# Engineering an antibody Fv against the glucitol operon repressor

The starting design was an antibody Fv modelled against helices and loops of the glucitol operon repressor from Mycolicibacterium smegmatis. All structures and binding changes here came from computational assessment of predicted interfaces, not from measurement.

Target: MDALVGPVAETAIASFRVDATYVGVHGIDPDAGLTSPNIAEAHTNRALIAIGAKLVVLADHTKYGEIGTNVFADLRQVDTLITDDRLADADRATLAGLVGTVMTAEVTTQP

Starting design: VH: QVQLVESGGGLVQPGRSLRLSCAASGFTFSNYRMHWVRQVPGKGLEWVSGIQTDGDNTVYADFVKGRFTIARDNAKNSLFLQMNSLRAEDTALYYCAKDGPASTGRRGVMDVWGQGTTVTVSS VL: AIQMTQSPSSLSASVGDRVTITCRTSQTISKYLNWYQQKPGKAPKLLIYDADKLESGVPSRFSGSGYGTDFTLTISSLQPEDFATYFCQQFYGEFLAFGQGTKVEIK

Predicted complex (target, then binder):
Amino acid sequence: MDALVGPVAETAIASFRVDATYVGVHGIDPDAGLTSPNIAEAHTNRALIAIGAKLVVLADHTKYGEIGTNVFADLRQVDTLITDDRLADADRATLAGLVGTVMTAEVTTQP
Amino acid sequence: QVQLVESGGGLVQPGRSLRLSCAASGFTFSNYRMHWVRQVPGKGLEWVSGIQTDGDNTVYADFVKGRFTIARDNAKNSLFLQMNSLRAEDTALYYCAKDGPASTGRRGVMDVWGQGTTVTVSS
Amino acid sequence: AIQMTQSPSSLSASVGDRVTITCRTSQTISKYLNWYQQKPGKAPKLLIYDADKLESGVPSRFSGSGYGTDFTLTISSLQPEDFATYFCQQFYGEFLAFGQGTKVEIK
């Protein structure tokens, strides 16, 4: 049972990119926003966010409260945060006020 | 140019229902979180409910306790508040308000308000 | 729920006075506080967002400050059109809330 790769997979990925920009982050913090310790990564993320129609952030609970040296977005620019089910209820409630939607990704996350 | 116009207010008896509408124009309605805020005459502002852009994520103030339902129709640029089991303390001027653009970090900032529609709950 | 307390609840001031209104919250809300002005019979109008940022078209005599739990709205030289009620509003969690309001009256 071989997975489909190549043109079909690329077409599927391109279709998802038209709808949203997906960004994984090193830090998500209600005060500092989205951050990275890596300046090149932060620069790339700012460029991706600027061209995306919607911003989807992937960050597990371990990224909450982590603050890198380079801020690249305000949380209120985030349309959807996908996190795991270990994020504390109080932290989830705080993020729910700042981002558009918080989703728990126990079912499936797209890499 | 950005405009929100509420309607559907009126005089109703306690225990009855009323549906408020808010017609939006001058902006892409489907891109903005929307709110209902009420004000008892001579008193302060009370946030009632909010609804995200897709209509599925809704939040309510405790004092409405499952009596009110917020909804939106993005195709018709309309926001709604279904108010059931109305009480005298629901008597207020009801405002429709929109958030600022998420793209500029303005979610949570109610930058445009309607003029409100009055609901009077009295026997 | 985050409790919001404005001080004072009302004040009397003369044209030209410096006016200061405070808003305190029951827990930290970072910078996520807005200020609104409301004149009788009118909808609220946004003045200050994110604690200290002036909304477009709002006169520069209005300024905001604060972080965490203590916030201040200042009118540096009160004008006749500034007699109104002022509300702070937090949006840190999923529930929004307003302060009870501060009425600024002429005297």

Binder residues are marked HC (heavy chain) or LC (light chain) and numbered sequentially along each chain; unmarked residues belong to the target.

Target Arg76 formed a salt bridge with LC Asp50 and lay against LC Tyr32 and LC Phe91. From CDR-H3, HC Arg107 paired with Asp79 and hydrogen-bonded to the target backbone. On the flanks, the light chain covered Pro30 and Asp31, while HC Gln52 met Gly100. This design was the first lead, and each mutant was built from, and compared with, the current lead.

(1) HC p.Ala102Leu with HC p.Val109Tyr was predicted to impair binding severely. Both original CDR-H3 residues only grazed Arg76, and the mutant could not be placed reliably on the target. Larger side chains may have lacked room.

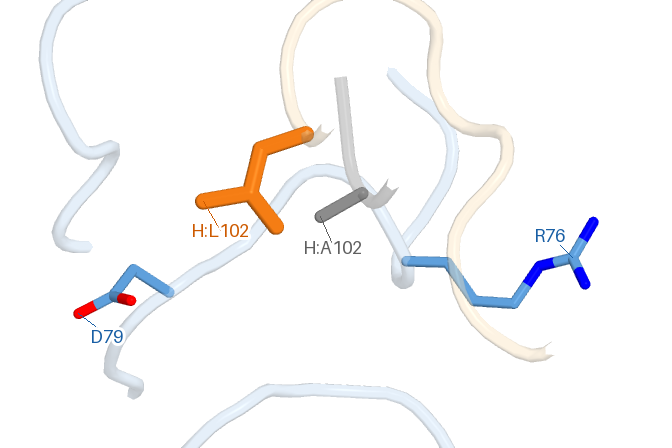
HC p.Ala102Leu near Arg76 and Asp79, with the old side chain gray, the new one orange and target residues blue. Here and below, any dashes link polar atoms that lie close in one sampled model; the text counts only contacts that most of the models share.

(2) With HC p.Gly105Ser, LC p.Tyr32Gln and LC p.Tyr92Thr, predicted affinity fell sharply. The glycine backbone had hydrogen-bonded to Arg76, and both tyrosines had rested against Pro30. No dependable complex emerged, perhaps because smaller polar residues could not replace that ring packing.

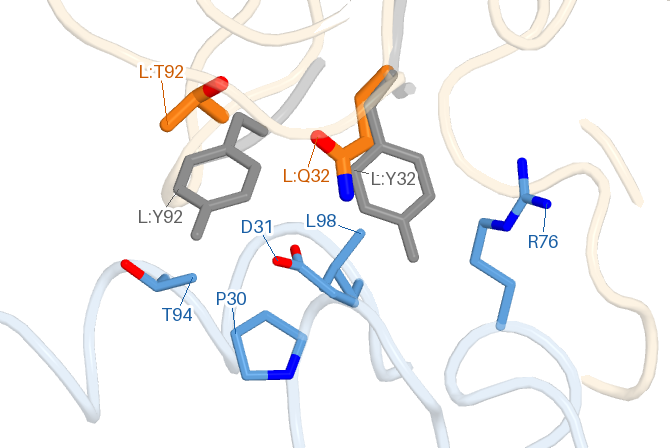
LC p.Tyr32Gln and LC p.Tyr92Thr overlaid on the lead's pose, near Pro30, Arg76 and Thr94.

(3) LC p.Phe91Gln with LC p.Tyr92Ser left predicted binding essentially unchanged, and the lead was retained. In CDR-L3, glutamine replaced packing against Arg76 with a hydrogen bond, while serine gave up contact with Pro30 and Thr94. Gain and loss may have cancelled.

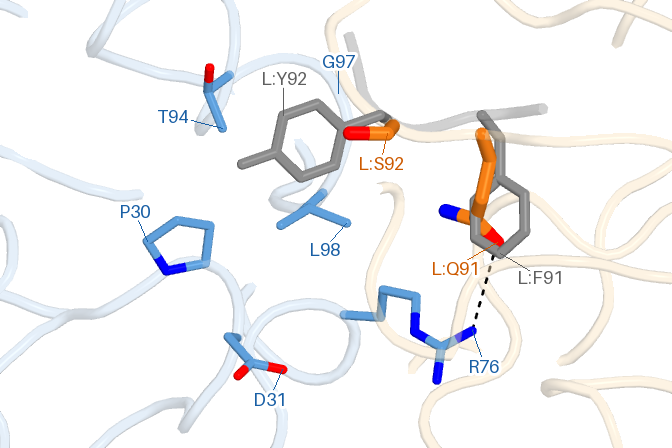
LC p.Phe91Gln and LC p.Tyr92Ser beside Pro30, Arg76 and Thr94.

(4) HC p.Asn57Leu plus HC p.Gly105Asn was expected to reduce affinity greatly. HC Asn57 had only brushed Gly100 and Thr101, whereas HC Gly105 had bonded to Arg76. The mutant's placement was uncertain; the loop may have depended on glycine's small size or backbone freedom.

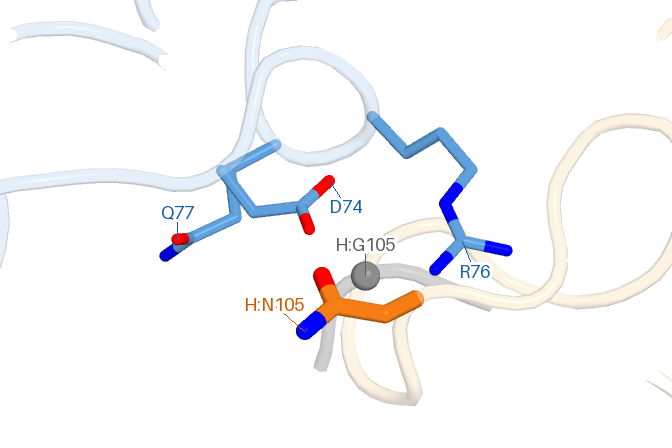
HC p.Gly105Asn with Asp74, Arg76 and Gln77.

(5) Predicted binding was much reduced by HC p.Asn57Ser with HC p.Arg107Lys. Besides pairing with Asp79, the arginine had hydrogen-bonded to the backbones of Arg76, Val78 and Leu98. Lysine keeps the charge but lacks the branched guanidinium group, which may explain why no convincing complex was found.

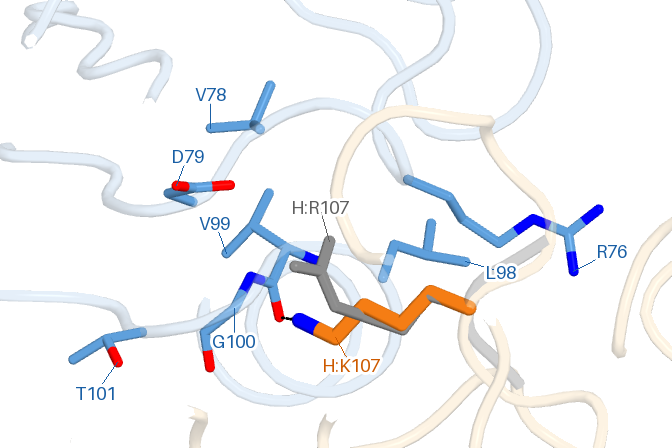
HC p.Arg107Lys among Arg76, Val78, Asp79 and Leu98.

(6) LC p.Ser30Lys and LC p.Tyr32Lys were together predicted to impair binding strongly. In CDR-L1, the serine had hydrogen-bonded to Asp31, and the tyrosine had contacted Pro30, Arg76 and Leu98. The binding mode became unclear, possibly through lost ring packing and added positive charge near Arg76.

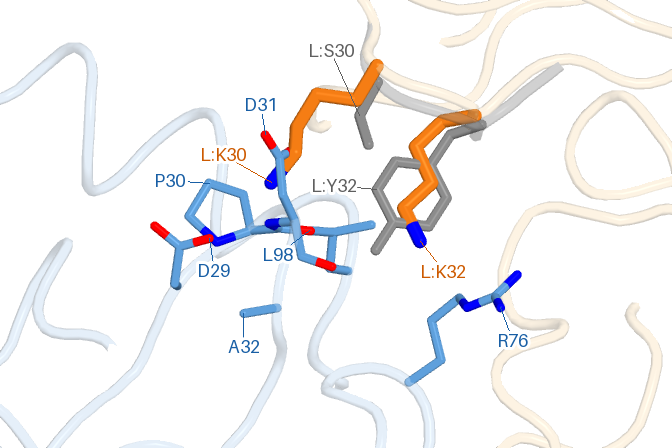
LC p.Ser30Lys and LC p.Tyr32Lys superimposed on the lead's pose, near Pro30, Asp31 and Arg76.

(7) After LC p.Asp50Ser and LC p.Phe91Asp, predicted affinity fell. The salt bridge to Arg76 moved from CDR-L2 to LC Asp91, while LC Ser50 offered that arginine a hydrogen bond. The relocated charge apparently did not compensate for the original pairing and aromatic packing.

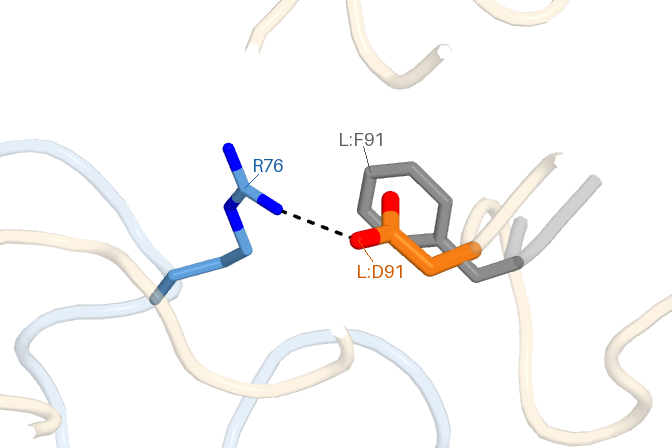
LC p.Phe91Asp beside Arg76.

(8) LC p.Ser30Tyr with LC p.Leu96Tyr was predicted to improve binding, and this mutant became the current lead. LC Tyr30 exchanged a hydrogen bond to Asp31 for packing against Pro30 and Asp31, while LC Tyr96 just reached Gly97. Aromatic rings sit well against proline, a plausible source of the gain, although neither substitution was tested alone.

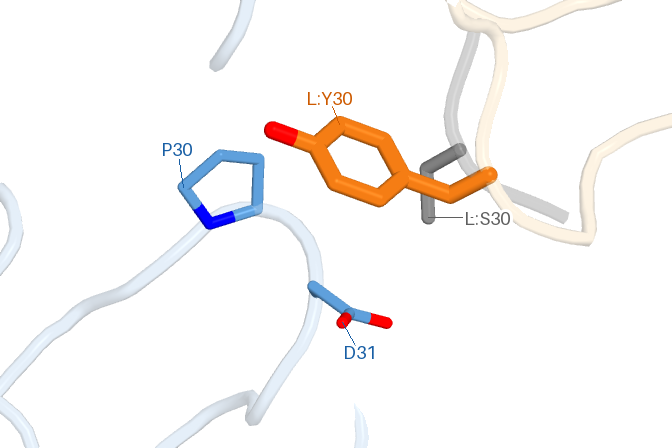
LC p.Ser30Tyr with Pro30 and Asp31.

(9) With LC p.Lys31Tyr and LC p.Phe91His, predicted affinity rose, and both were carried forward. The lysine had paired with Asp74 but lay close to positively charged Arg76; tyrosine instead leaned on Asp31. Histidine preserved ring packing against Arg76 and added a hydrogen bond. Either this bond or relief of repulsion may have outweighed the lost salt bridge.

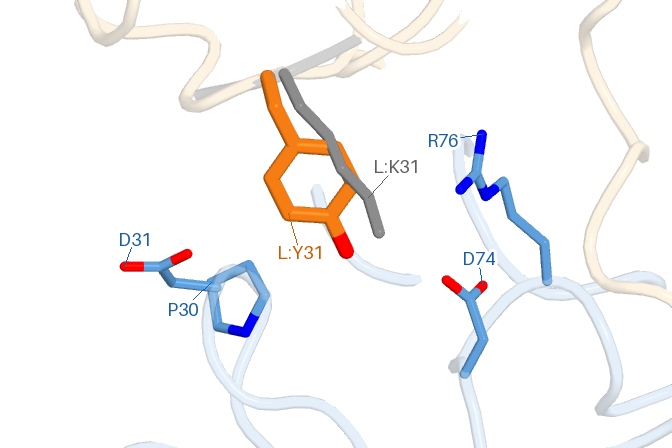
LC p.Lys31Tyr near Asp31, Asp74 and Arg76.

(10) LC p.Tyr30Trp with LC p.Tyr32Asn was expected to reduce affinity drastically. Both tyrosines had covered Pro30, and LC Tyr32 had also bonded to its backbone. No reliable arrangement resulted, perhaps because asparagine was too short to span Pro30, Arg76 and Leu98.

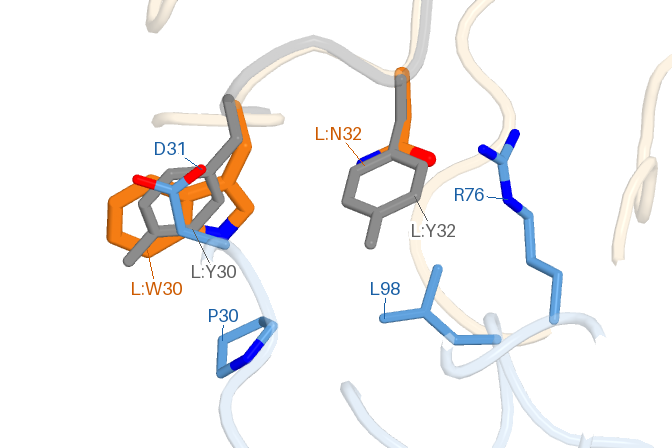
LC p.Tyr30Trp and LC p.Tyr32Asn overlaid on the lead's pose, beside Pro30, Arg76 and Leu98.

(11) On combining HC p.Arg107Lys, LC p.Tyr30Asp and LC p.Tyr31Arg, predicted affinity fell steeply. The mutant, whose position was unresolved, lacked the backbone-binding arginine and two rings that had lain against Asp31. An acid near Asp31 may also have been repelled.

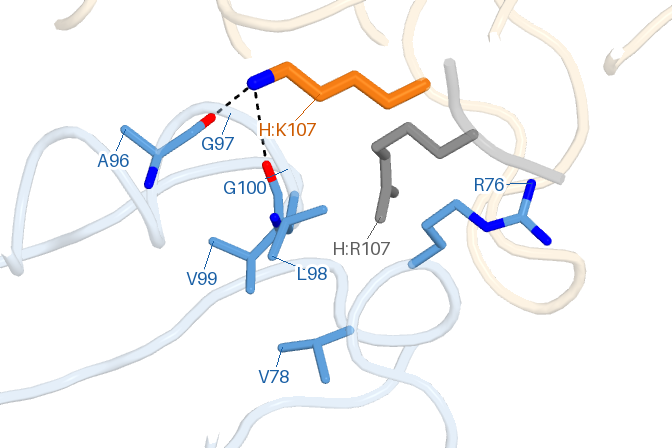
HC p.Arg107Lys with Arg76, Val78, Val99 and Gly100.

(12) HC p.Gln52Lys with LC p.Gly93Glu reduced predicted binding. In CDR-H2, lysine kept the Gly100 contacts and added a hydrogen bond to the Ala96 backbone, while HC Arg33 gained one to the Gly100 backbone. LC Glu93 only skimmed Gly97. These contacts did not explain the decline.

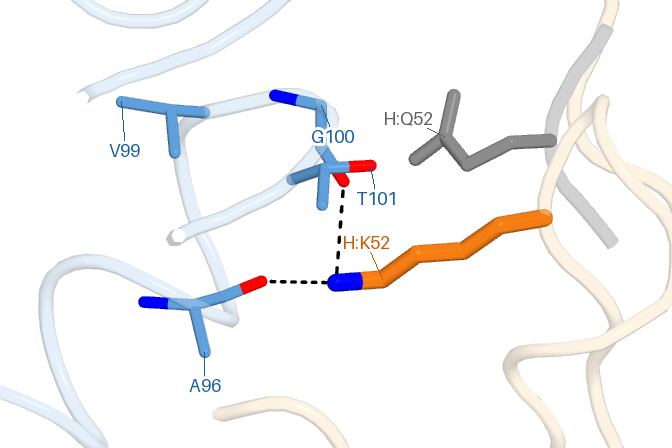
HC p.Gln52Lys near Ala96 and Gly100.

(13) HC p.Ala102Phe, HC p.Ser103Gly and LC p.Asp50Thr were predicted to impair binding severely. The HC Ser103 backbone had bonded to Gln77, and LC Asp50 had countered the charge of Arg76. Added bulk, a looser loop or the missing acid could each explain the absence of a credible complex.

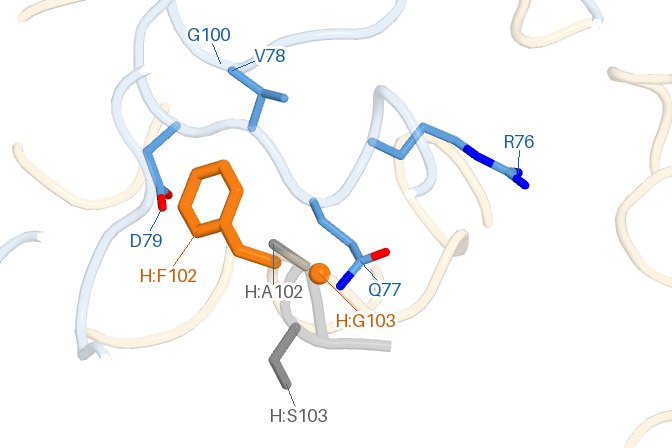
HC p.Ala102Phe and HC p.Ser103Gly superimposed on the lead's pose, near Arg76, Gln77 and Asp79.

(14) Predicted binding was greatly reduced with HC p.Gln52Ser, HC p.Val109Trp and LC p.His91Leu. Serine contacted Thr101 instead of bonding to Gly100, leucine lost both histidine interactions with Arg76, and tryptophan, like valine, scarcely met that arginine. Elsewhere, HC Ser103 released Gln77 and HC Asn57 bonded to the Val102 backbone, suggesting a shifted interface.

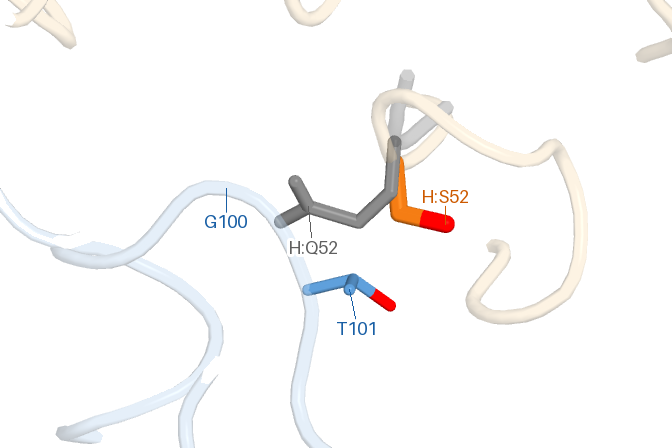
HC p.Gln52Ser near Gly100 and Thr101, with the lead overlaid on the mutant's pose.

(15) LC p.Tyr30Ser, LC p.Lys53Asn and LC p.Tyr96Phe were expected to reduce affinity sharply. Serine regained its hydrogen bond to Asp31 but surrendered the ring packing, and phenylalanine lost the light contact with Gly97. LC position 53 made no stable contact before or after. This supported the value of the tyrosine pair without separating their contributions.

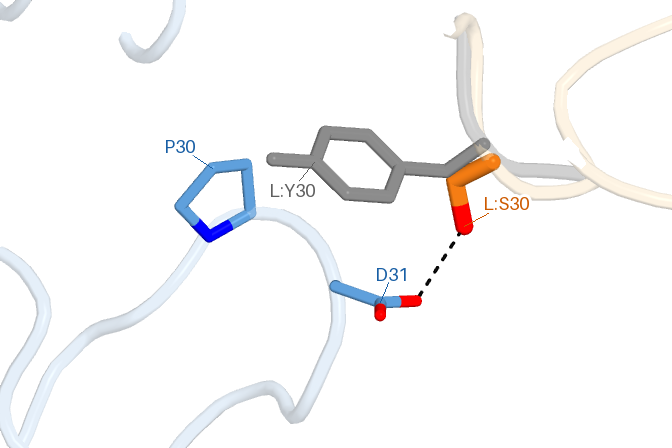
LC p.Tyr30Ser beside Pro30 and Asp31.

(16) With HC p.Ser103Val, LC p.Tyr31Asn and LC p.Asp50Arg, predicted affinity fell far below the current lead's. The original residues had engaged Gln77, Asp31 and Arg76, respectively. No trustworthy placement was found, plausibly because an arginine now stood where Arg76 had met an acid.

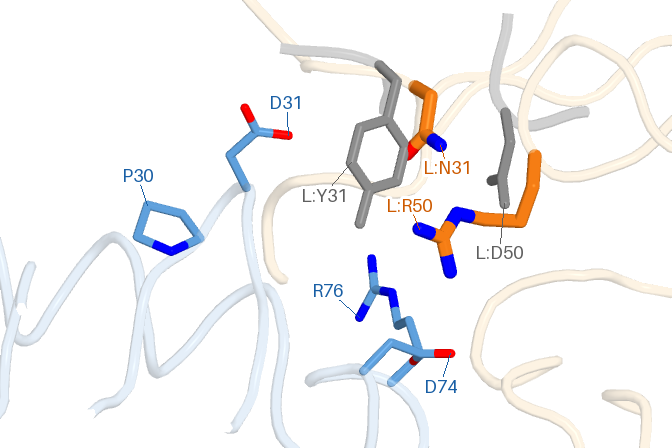
LC p.Asp50Arg and LC p.Tyr31Asn with Asp31, Asp74 and Arg76.

(17) HC p.Gln52Glu, HC p.Asn57Thr and LC p.Asp52Thr improved predicted binding, and all were kept. HC Thr57 turned a glancing contact with Thr101 into a hydrogen bond. HC Glu52 still lay against Gly100 but lost its hydrogen bond and sat near the like charge of Asp79; LC position 52 remained without stable contact. The Thr101 bond was the most evident gain, though its effect was not isolated.

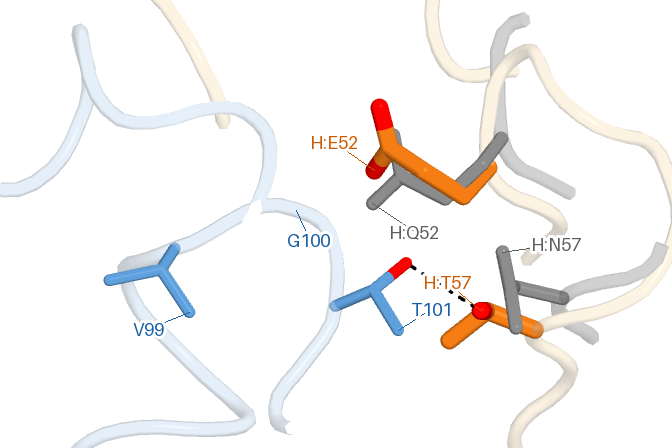
HC p.Gln52Glu and HC p.Asn57Thr near Val99, Gly100 and Thr101.

Mutant 17 was the best design overall, with predicted binding much improved over the start. It carried HC p.Gln52Glu, HC p.Asn57Thr, LC p.Ser30Tyr, LC p.Lys31Tyr, LC p.Asp52Thr, LC p.Phe91His and LC p.Leu96Tyr. In its modelled complex, LC Tyr31 hydrogen-bonded to Asp74, LC Tyr96 to the Gly97 backbone and HC Arg33 to the Val99 backbone.

Final design: VH: QVQLVESGGGLVQPGRSLRLSCAASGFTFSNYRMHWVRQVPGKGLEWVSGIETDGDTTVYADFVKGRFTIARDNAKNSLFLQMNSLRAEDTALYYCAKDGPASTGRRGVMDVWGQGTTVTVSS VL: AIQMTQSPSSLSASVGDRVTITCRTSQTIYYYLNWYQQKPGKAPKLLIYDATKLESGVPSRFSGSGYGTDFTLTISSLQPEDFATYFCQQHYGEFYAFGQGTKVEIK

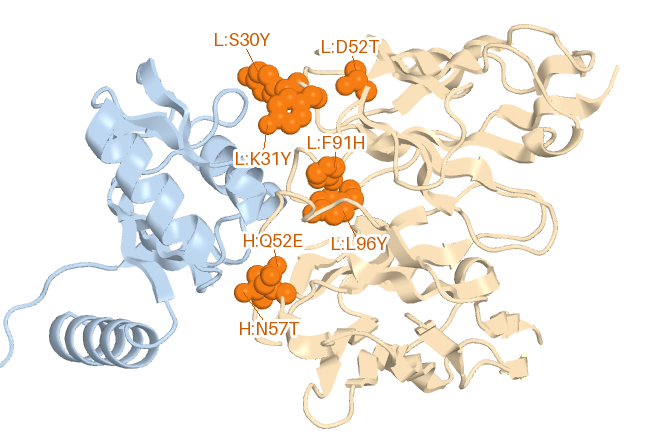
The final complex, with the target pale blue, the binder pale orange and side chains that differ from the start as orange spheres.

Because substitutions always came in groups, the preferences of single positions remained inferences. The predictions favored surrounding Arg76 with an acid at LC 50, tyrosine at LC 32 and a hydrogen-bonding ring such as histidine at LC 91. In CDR-H3, they favored keeping HC Gly105 and HC Ser103 for their backbone bonds, and HC Arg107 to engage both Asp79 and the target backbone. Tyrosines at LC 30, 31 and 92 suited the surface around Pro30, Asp31 and Asp74, while hydroxyl-bearing LC Tyr96 and HC Thr57 suited Gly97 and Thr101. The predictions disfavored mutants with bulky residues at HC 102 or 109, lysine at HC 107, or new positive charges in the light chain near Arg76.